# Designing a minibinder for tRNA-specific adenosine deaminase

The starting design is a 64-residue, four-helix minibinder modelled against tRNA-specific adenosine deaminase from Pseudomonadota.

Target sequence: MNEDEYWMRQALLQAEQAYACGEVPVGCVIVRDGSLIASGHNVVISSADPSAHAEIVALRHAGSRIGNYRLVDASLYVTLEPCLMCVGAMVHARVQRLIFAATEPKAGAVCSRCEALNFDHLNHRVQWQGGVMGQQSSELLSRFFKERRSLQKSARQSS

Starting design: DNEAELEKIEKVAKEMAKYSEDGKELYKAALEAIEKFDNDEDKVADFLTDKHPQMMIYYYYGYR

Modelled complex:
């Protein structure tokens, strides 16, 4: 198993925790020098915080743990293509590499809706790769929404 | 109701198609599903949840 797949599996475990909390199942891990330095999962509903995406939670944890908002040489693994907010956060954090699993056609700001990492006014360049365990990420999303639909159908039938 | 939910599905799919090739493929799949399943919202939504679960983020939440 290559290193990027290993760390994406750890991000998928974080996504399972979001699933268990009734959140859209997205997970993130941040790695430096082959070691996990932080993790996070989507908690926007649970925390009543519209910015609490997996990436933002993980970036905050990493900054607090290291004592520095600049995460030089870090790789960020996330199970879904980052939105514009999270791309901006990664640039401020000086993340070296972004690895993501599934694309996000509407809000994905790396290669889908726009290419925000490529804006020429940015003072830091994040390298990126998509498609690492993309099918597994999509399958987790599918399970989540199948369960949500099943619960809604049961509620309609019971009323 | 069935008509309102199908209109919402089509609107979400059309929005996803505006700026990416992946979004255009999802919109095409949504339109084909609406026709294939004879405007049955439950069948369309179940199909799209299996094939394109990212669309369901916008169907339920508008944004993640």
């Amino acid at each position: 198993m290559n290193e990027d797949e290993y760390w994406m599996r750890q991000a998928l475990l974080q996504a399972e925790q979001a699933y268990a909390c009734g959140e859209v199942p997205v997970g993130c891990v941040i790695v430096r020098d082959g070691s996990l330095i932080a993790s996070g999962h989507n908690v926007v509903i649970s925390s009543a915080d519209p910015s609490a995406h997996a990436e933002i939670v993980a970036l905050r944890h990493a900054g607090s743990r290291i004592g520095n908002y600049r995460l030089v040489d870090a790789s960020l693994y996330v199970t879904l293509e980052p939105c514009l907010m999270c791309v901006g956060a990664m640039v401020h954090a000086r993340v070296q590499r972004l690895i993501f699993a599934a694309t996000e056609p509407k809000a994905g700001a790396v290669c889908s809706r726009c290419e925000a990492l490529n804006f020429d006014h940015l003072n830091h360049r994040v390298q990126w790769q998509g498609g690492v365990m993309g099918q597994q990420s999509s399958e987790l999303l599918s399970r989540f929404f199948k369960e949500r639909r099943s619960l809604q159908k049961s509620a309609r039938q019971s009323s | 109701d069935n008509e309102a939910e199908l209109e919402k599905i089509e609107k979400v799919a059309k929005e996803m198609a505006k700026y990416s090739e992946d979004g255009k493929e999802l919109y095409k799949a949504a339109l084909e599903a609406i026709e294939k399943f004879d405007n049955d919202e439950d069948k369309v939504a179940d199909f799209l949840t299996d094939k394109h679960p990212q669309m369901m983020i916008y169907y339920y939440y508008g944004y993640r």

Binder helix 4 lies between the target loop running from Thr103 to Ala107 and the target helix carrying Leu141 and Phe145. Binder helix 3 presents acidic side chains to target Lys146, Arg149 and Lys153, while the end of helix 1 and start of helix 2 cover target Pro105. The binder's last residue, Arg64, reaches target His53 and Glu55.

All structures and outcomes here are computed predictions, not measurements. Each mutant carries one binder edit and is compared with the incumbent, the best design so far.

Mutant 1. What does Ala45Val, a modest enlargement on helix 3, do? Result: Predicted affinity is about the same, and the starting design stays. Either side chain rests against target Arg149, so the extra bulk seems to add little. Binder Tyr60 loses its hydrogen bond to target Gln152.

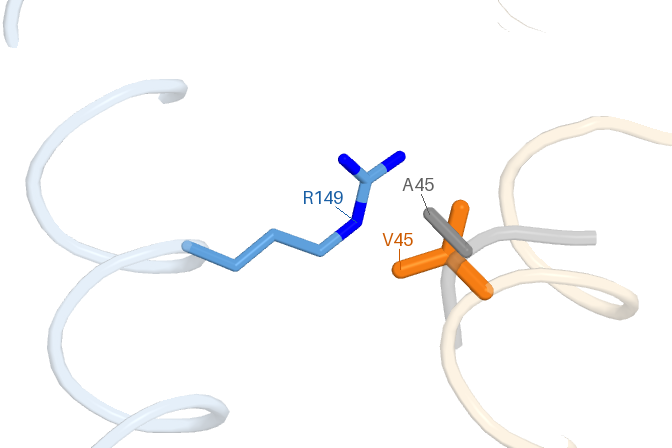
Ala45Val beside target Arg149, with the old side chain gray, the new one orange and the target blue. Only one of the repeated predictions is pictured each time, with dashes for its possible hydrogen bonds; the discussion ignores those that don't recur across predictions.

Mutant 2. How does helix 4 respond to the negative charge of Met56Glu? Result: Predicted affinity decreases sharply. Methionine lies against target Phe145, whereas the mutant cannot be placed reliably. A carboxylate is probably a poor partner for that nonpolar ring.

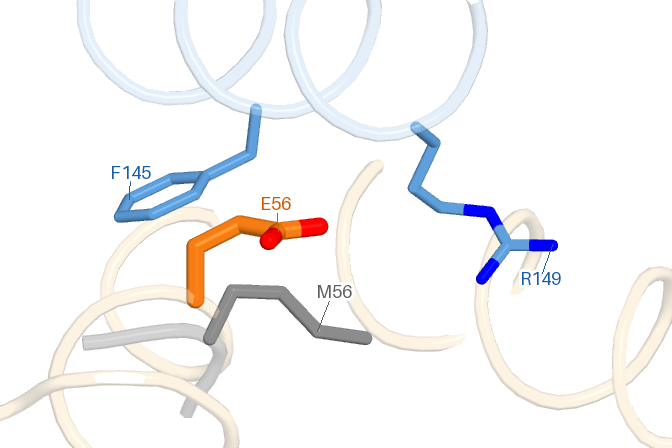
Met56Glu, overlaid on the incumbent's pose, with target Phe145 and Arg149.

Mutant 3. What follows when Gly62Tyr adds a ring to the binder's tail? Result: The edit is predicted to be harmless, but is not kept. Glycine only grazes target Lys106, and tyrosine finds no lasting partner. Changes elsewhere may cancel out: binder Tyr60 and Tyr61 gain nonpolar contacts, while the losses include binder Tyr58's hydrogen bond to target Glu104.

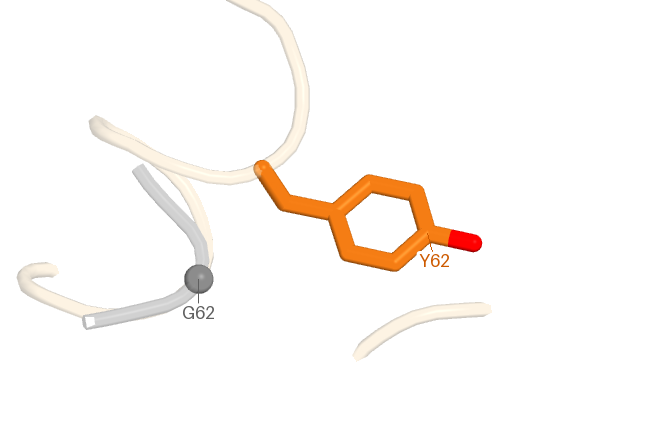
Gly62Tyr, with no target residue near enough to draw.

Mutant 4. Does shortening a helix 2 side chain with Leu26Val matter? Result: Predicted affinity increases, and this mutant becomes the incumbent. Neither residue touches the target consistently, although binder Tyr61 now meets target Ile45. The effect may be indirect, since contacts at position 26 do not explain it.

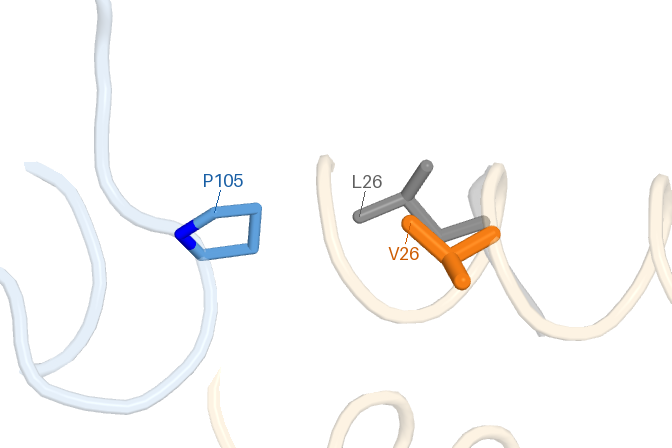
Leu26Val shown with target Pro105.

Mutant 5. What happens when Pro53Tyr puts an aromatic side chain early in helix 4? Result: The mutant is expected to be a much weaker binder. Proline nestles against target Ser138, Leu141 and Ser142, and with tyrosine no dependable arrangement emerges. The site may need proline's compact shape or its rigid backbone.

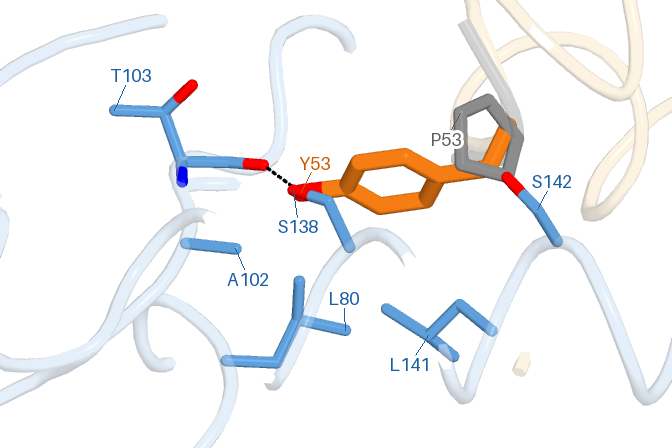
Pro53Tyr among target residues including Ser138, Leu141 and Ser142.

Mutant 6. How does the neighbouring edit Gln54Tyr fare? Result: The predicted effect is strongly negative. Glutamine fits between target Pro105 and Leu141 and hydrogen bonds to the backbone of target Thr103. The mutant's placement is uncertain, plausibly because a stiff ring cannot reproduce the amide's geometry.

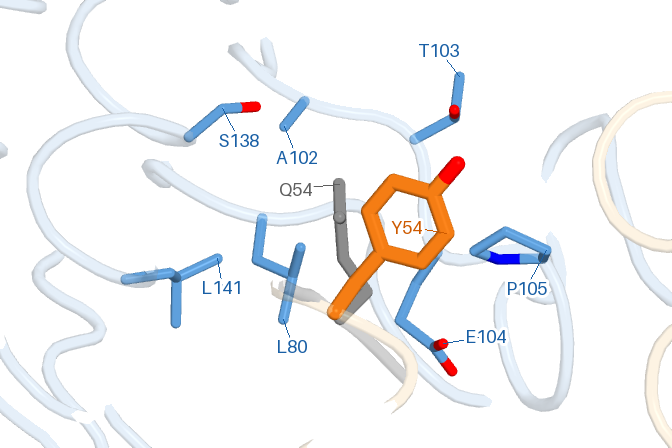
Gln54Tyr with nearby target residues including Thr103, Pro105 and Leu141.

Mutant 7. What comes of Asp46Trp, which trades an acid on helix 3 for a large ring? Result: It is predicted to be very harmful. In the incumbent, aspartate only brushes target Lys146 and Arg149, yet the mutant has no convincing fit. Such light contacts hardly explain the drop, though bulk or lost charge beside this basic patch may contribute.

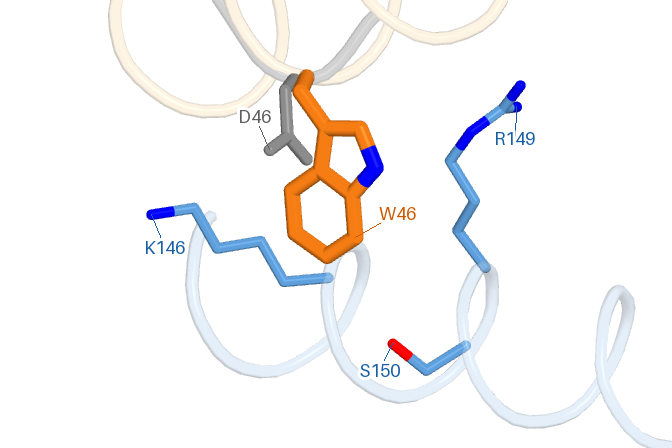
Asp46Trp near target Lys146, Arg149 and Ser150.

Mutant 8. What does the positive charge of Ile57Arg do in helix 4? Result: Predicted affinity falls steeply. Isoleucine touches target Val24 and Phe145, while arginine leaves the complex poorly defined. Burying a charge among these nonpolar side chains is probably costly.

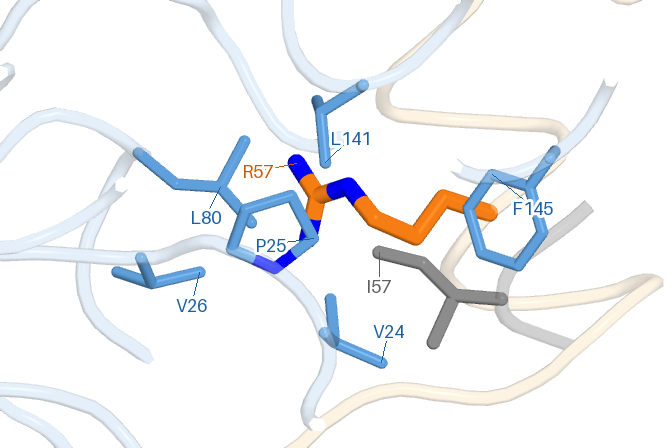
Ile57Arg, overlaid on the incumbent's pose, near target Val24, Leu80, Leu141 and Phe145.

Mutant 9. Back at position 56, how does the nonpolar edit Met56Val compare? Result: It is expected to hurt badly, and the binder has no well-defined position on the target. Taken with Met56Glu, this suggests that meeting target Phe145 takes reach as well as nonpolar character. Valine also favors helices less than methionine does.

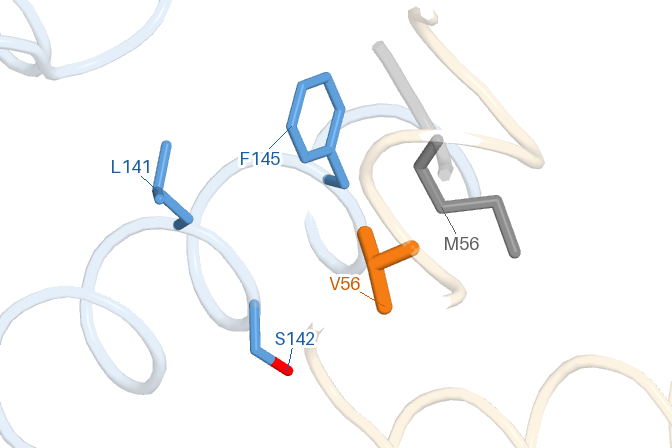
Met56Val beside target Leu141, Ser142 and Phe145.

Mutant 10. What if Asp22Glu lengthens an acid on helix 2? Result: The mutant is expected to be a stronger binder and takes over as incumbent, retaining Val26. Both acids hydrogen bond to target Thr103 and touch target Pro105. Binder Tyr19 and Ser20 gain contacts with target Lys106 and Pro105, respectively, so the longer side chain may let this region settle against the loop.

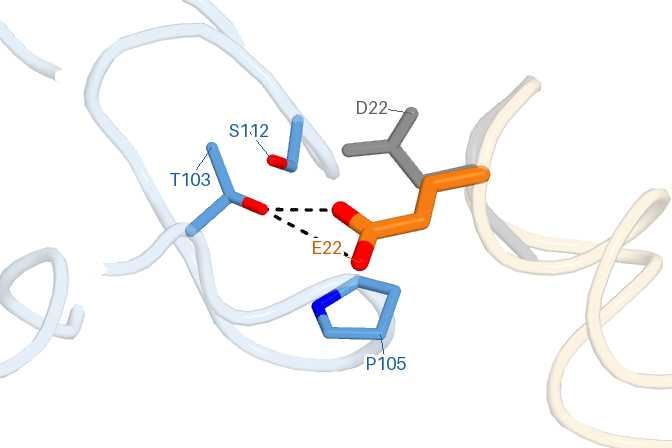
Asp22Glu with target Thr103, Pro105 and Ser112.

Mutant 11. How does a small polar residue, introduced by Pro53Asn, perform in helix 4? Result: Predicted affinity decreases greatly. Proline's fit against target Ser138, Leu141 and Ser142 gives way to an unreliable model. Since asparagine and tyrosine both fare poorly, excess bulk alone is an unlikely cause, and proline's ring itself probably matters.

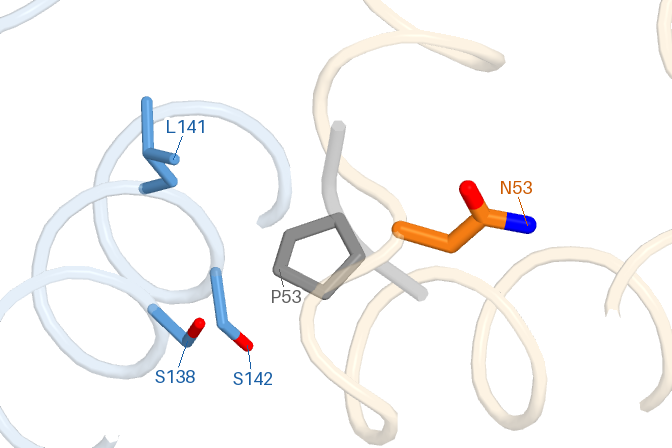
Pro53Asn, overlaid on the incumbent's pose, with target Ser138, Leu141 and Ser142.

Mutant 12. What about Gln54Lys, which offers a flexible hydrogen bond donor on helix 4? Result: The edit is predicted to be highly harmful, and no clear binding mode remains. Together with Gln54Tyr, this suggests that the backbone of target Thr103, flanked by nonpolar residues, is best met by a neutral amide.

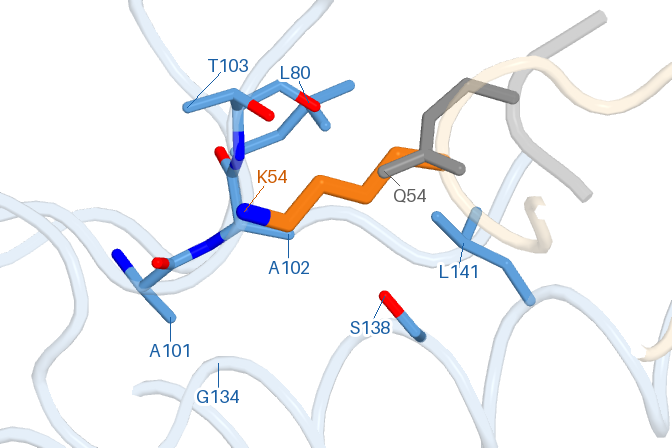
Gln54Lys, overlaid on the incumbent's pose, near target Thr103, Ser138 and Leu141.

Mutant 13. Does the smaller ring of Tyr58His on helix 4 make a difference? Result: The predicted effect is neutral, so tyrosine stays. Histidine keeps the hydrogen bond to target Glu104 and the contacts with target Glu104 and Lys106. Either polar ring seems adequate, and new contacts elsewhere, such as binder Gln54 with target Ser138, bring no clear gain.

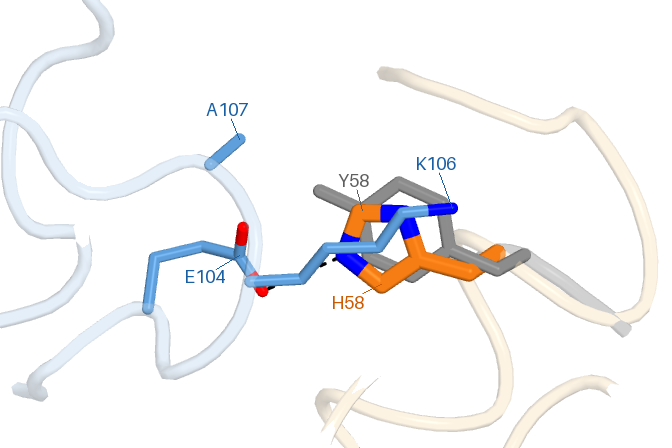
Tyr58His beside target Glu104, Lys106 and Ala107.

Mutant 14. What happens when Tyr60Lys replaces a helix 4 ring with an amine? Result: Predicted affinity decreases. Tyrosine leans on target Phe145 and Arg148, whereas lysine loses both and sits near target Arg156, which probably repels it. Binder Tyr19 and Ser20 also lose contacts with the target loop, and new salt bridges from binder Asp46 apparently do not compensate.

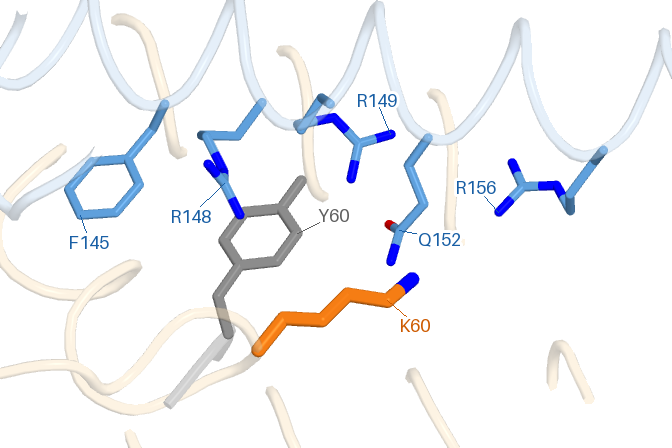
Tyr60Lys among target residues including Phe145, Arg148 and Arg156.

Mutant 15. How does Asp50Tyr, an acid-to-aromatic edit on helix 3, turn out? Result: A weaker binder is expected. Aspartate forms a salt bridge with target Lys146 and a hydrogen bond with target Ser142. Tyrosine has only a backbone hydrogen bond to that serine, so the missing charge pair is the likely cost.

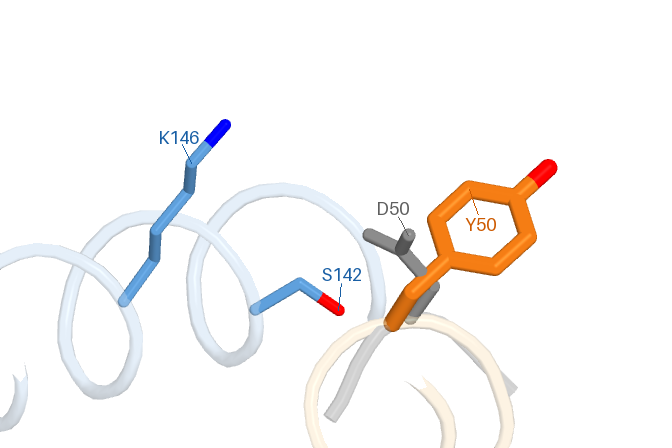
Asp50Tyr with target Ser142 and Lys146.

Mutant 16. What does enlarging the adjacent residue with Thr49Phe do? Result: The predicted effect is large and negative. Threonine sits close against target Ser142, Phe145 and Lys146, with a backbone hydrogen bond to the serine. The mutant finds no trustworthy placement, perhaps because its ring forces the two helices apart.

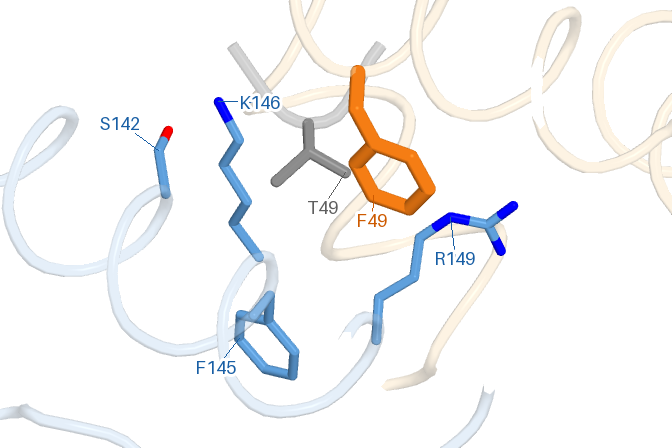
Thr49Phe beside target Ser142, Phe145, Lys146 and Arg149.

Mutant 17. How does position 60 respond to the small, neutral side chain of Tyr60Asn? Result: Predicted affinity is essentially unchanged, and the incumbent stands. Asparagine still touches target Phe145 but not Arg148, and binder Tyr61 parts from target Ile45. The ring appears dispensable, which points to charge as the trouble with Tyr60Lys.

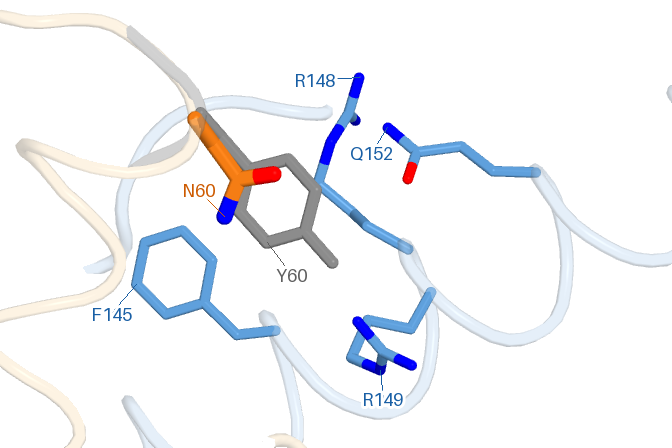
Tyr60Asn with target Phe145, Arg148, Arg149 and Gln152.

Mutant 18. What if Glu15Asp shortens an acid on helix 1? Result: The edit is predicted to be helpful and is kept. Glutamate makes only glancing contact with target Lys106, while aspartate forms a salt bridge with it. The shorter side chain probably holds the charge in a better position.

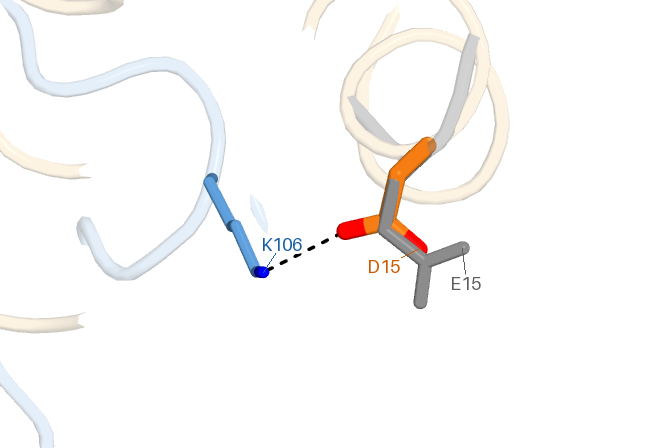
Glu15Asp beside target Lys106.

The best design overall combines Leu26Val, Asp22Glu and Glu15Asp. Its interface is modelled with confidence, and it is expected to be a much stronger binder than the start.

Final design: DNEAELEKIEKVAKDMAKYSEEGKEVYKAALEAIEKFDNDEDKVADFLTDKHPQMMIYYYYGYR

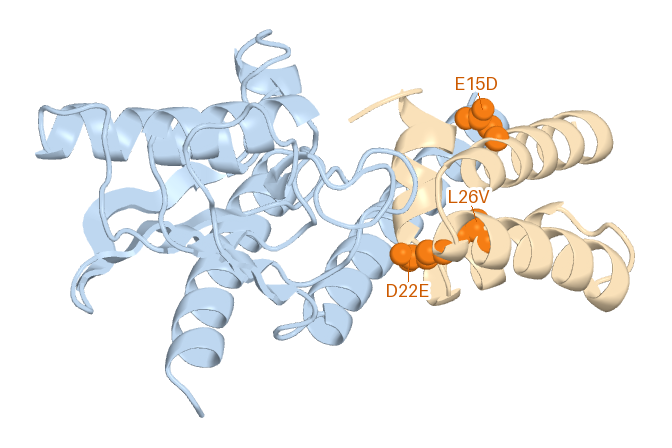
The final complex, with the target pale blue, the binder pale orange and the side chains that differ from the start as orange spheres.

For this target, the predictions favor a closely fitted centre on binder helices 3 and 4. That means compact Thr49 and Pro53 against the target helix, the amide of Gln54 at the backbone of target Thr103, and nonpolar Met56 and Ile57 against target Phe145. Around this centre they favor binder acids: Asp50 for target Lys146, Asp15 for target Lys106 and Glu22 for target Thr103, with Asp46 retained near the basic patch. Valine is preferred to leucine at binder position 26, for unclear reasons.

There is more freedom toward the binder's end, where position 58 accepts tyrosine or histidine, 60 tyrosine or asparagine, and 62 glycine or tyrosine. The predictions argue against large rings at binder positions 46, 49, 50, 53 and 54, against replacing Pro53 or shortening Met56, against charges in the centre at 54, 56 and 57, and against a positive charge at 60, near the target's arginines.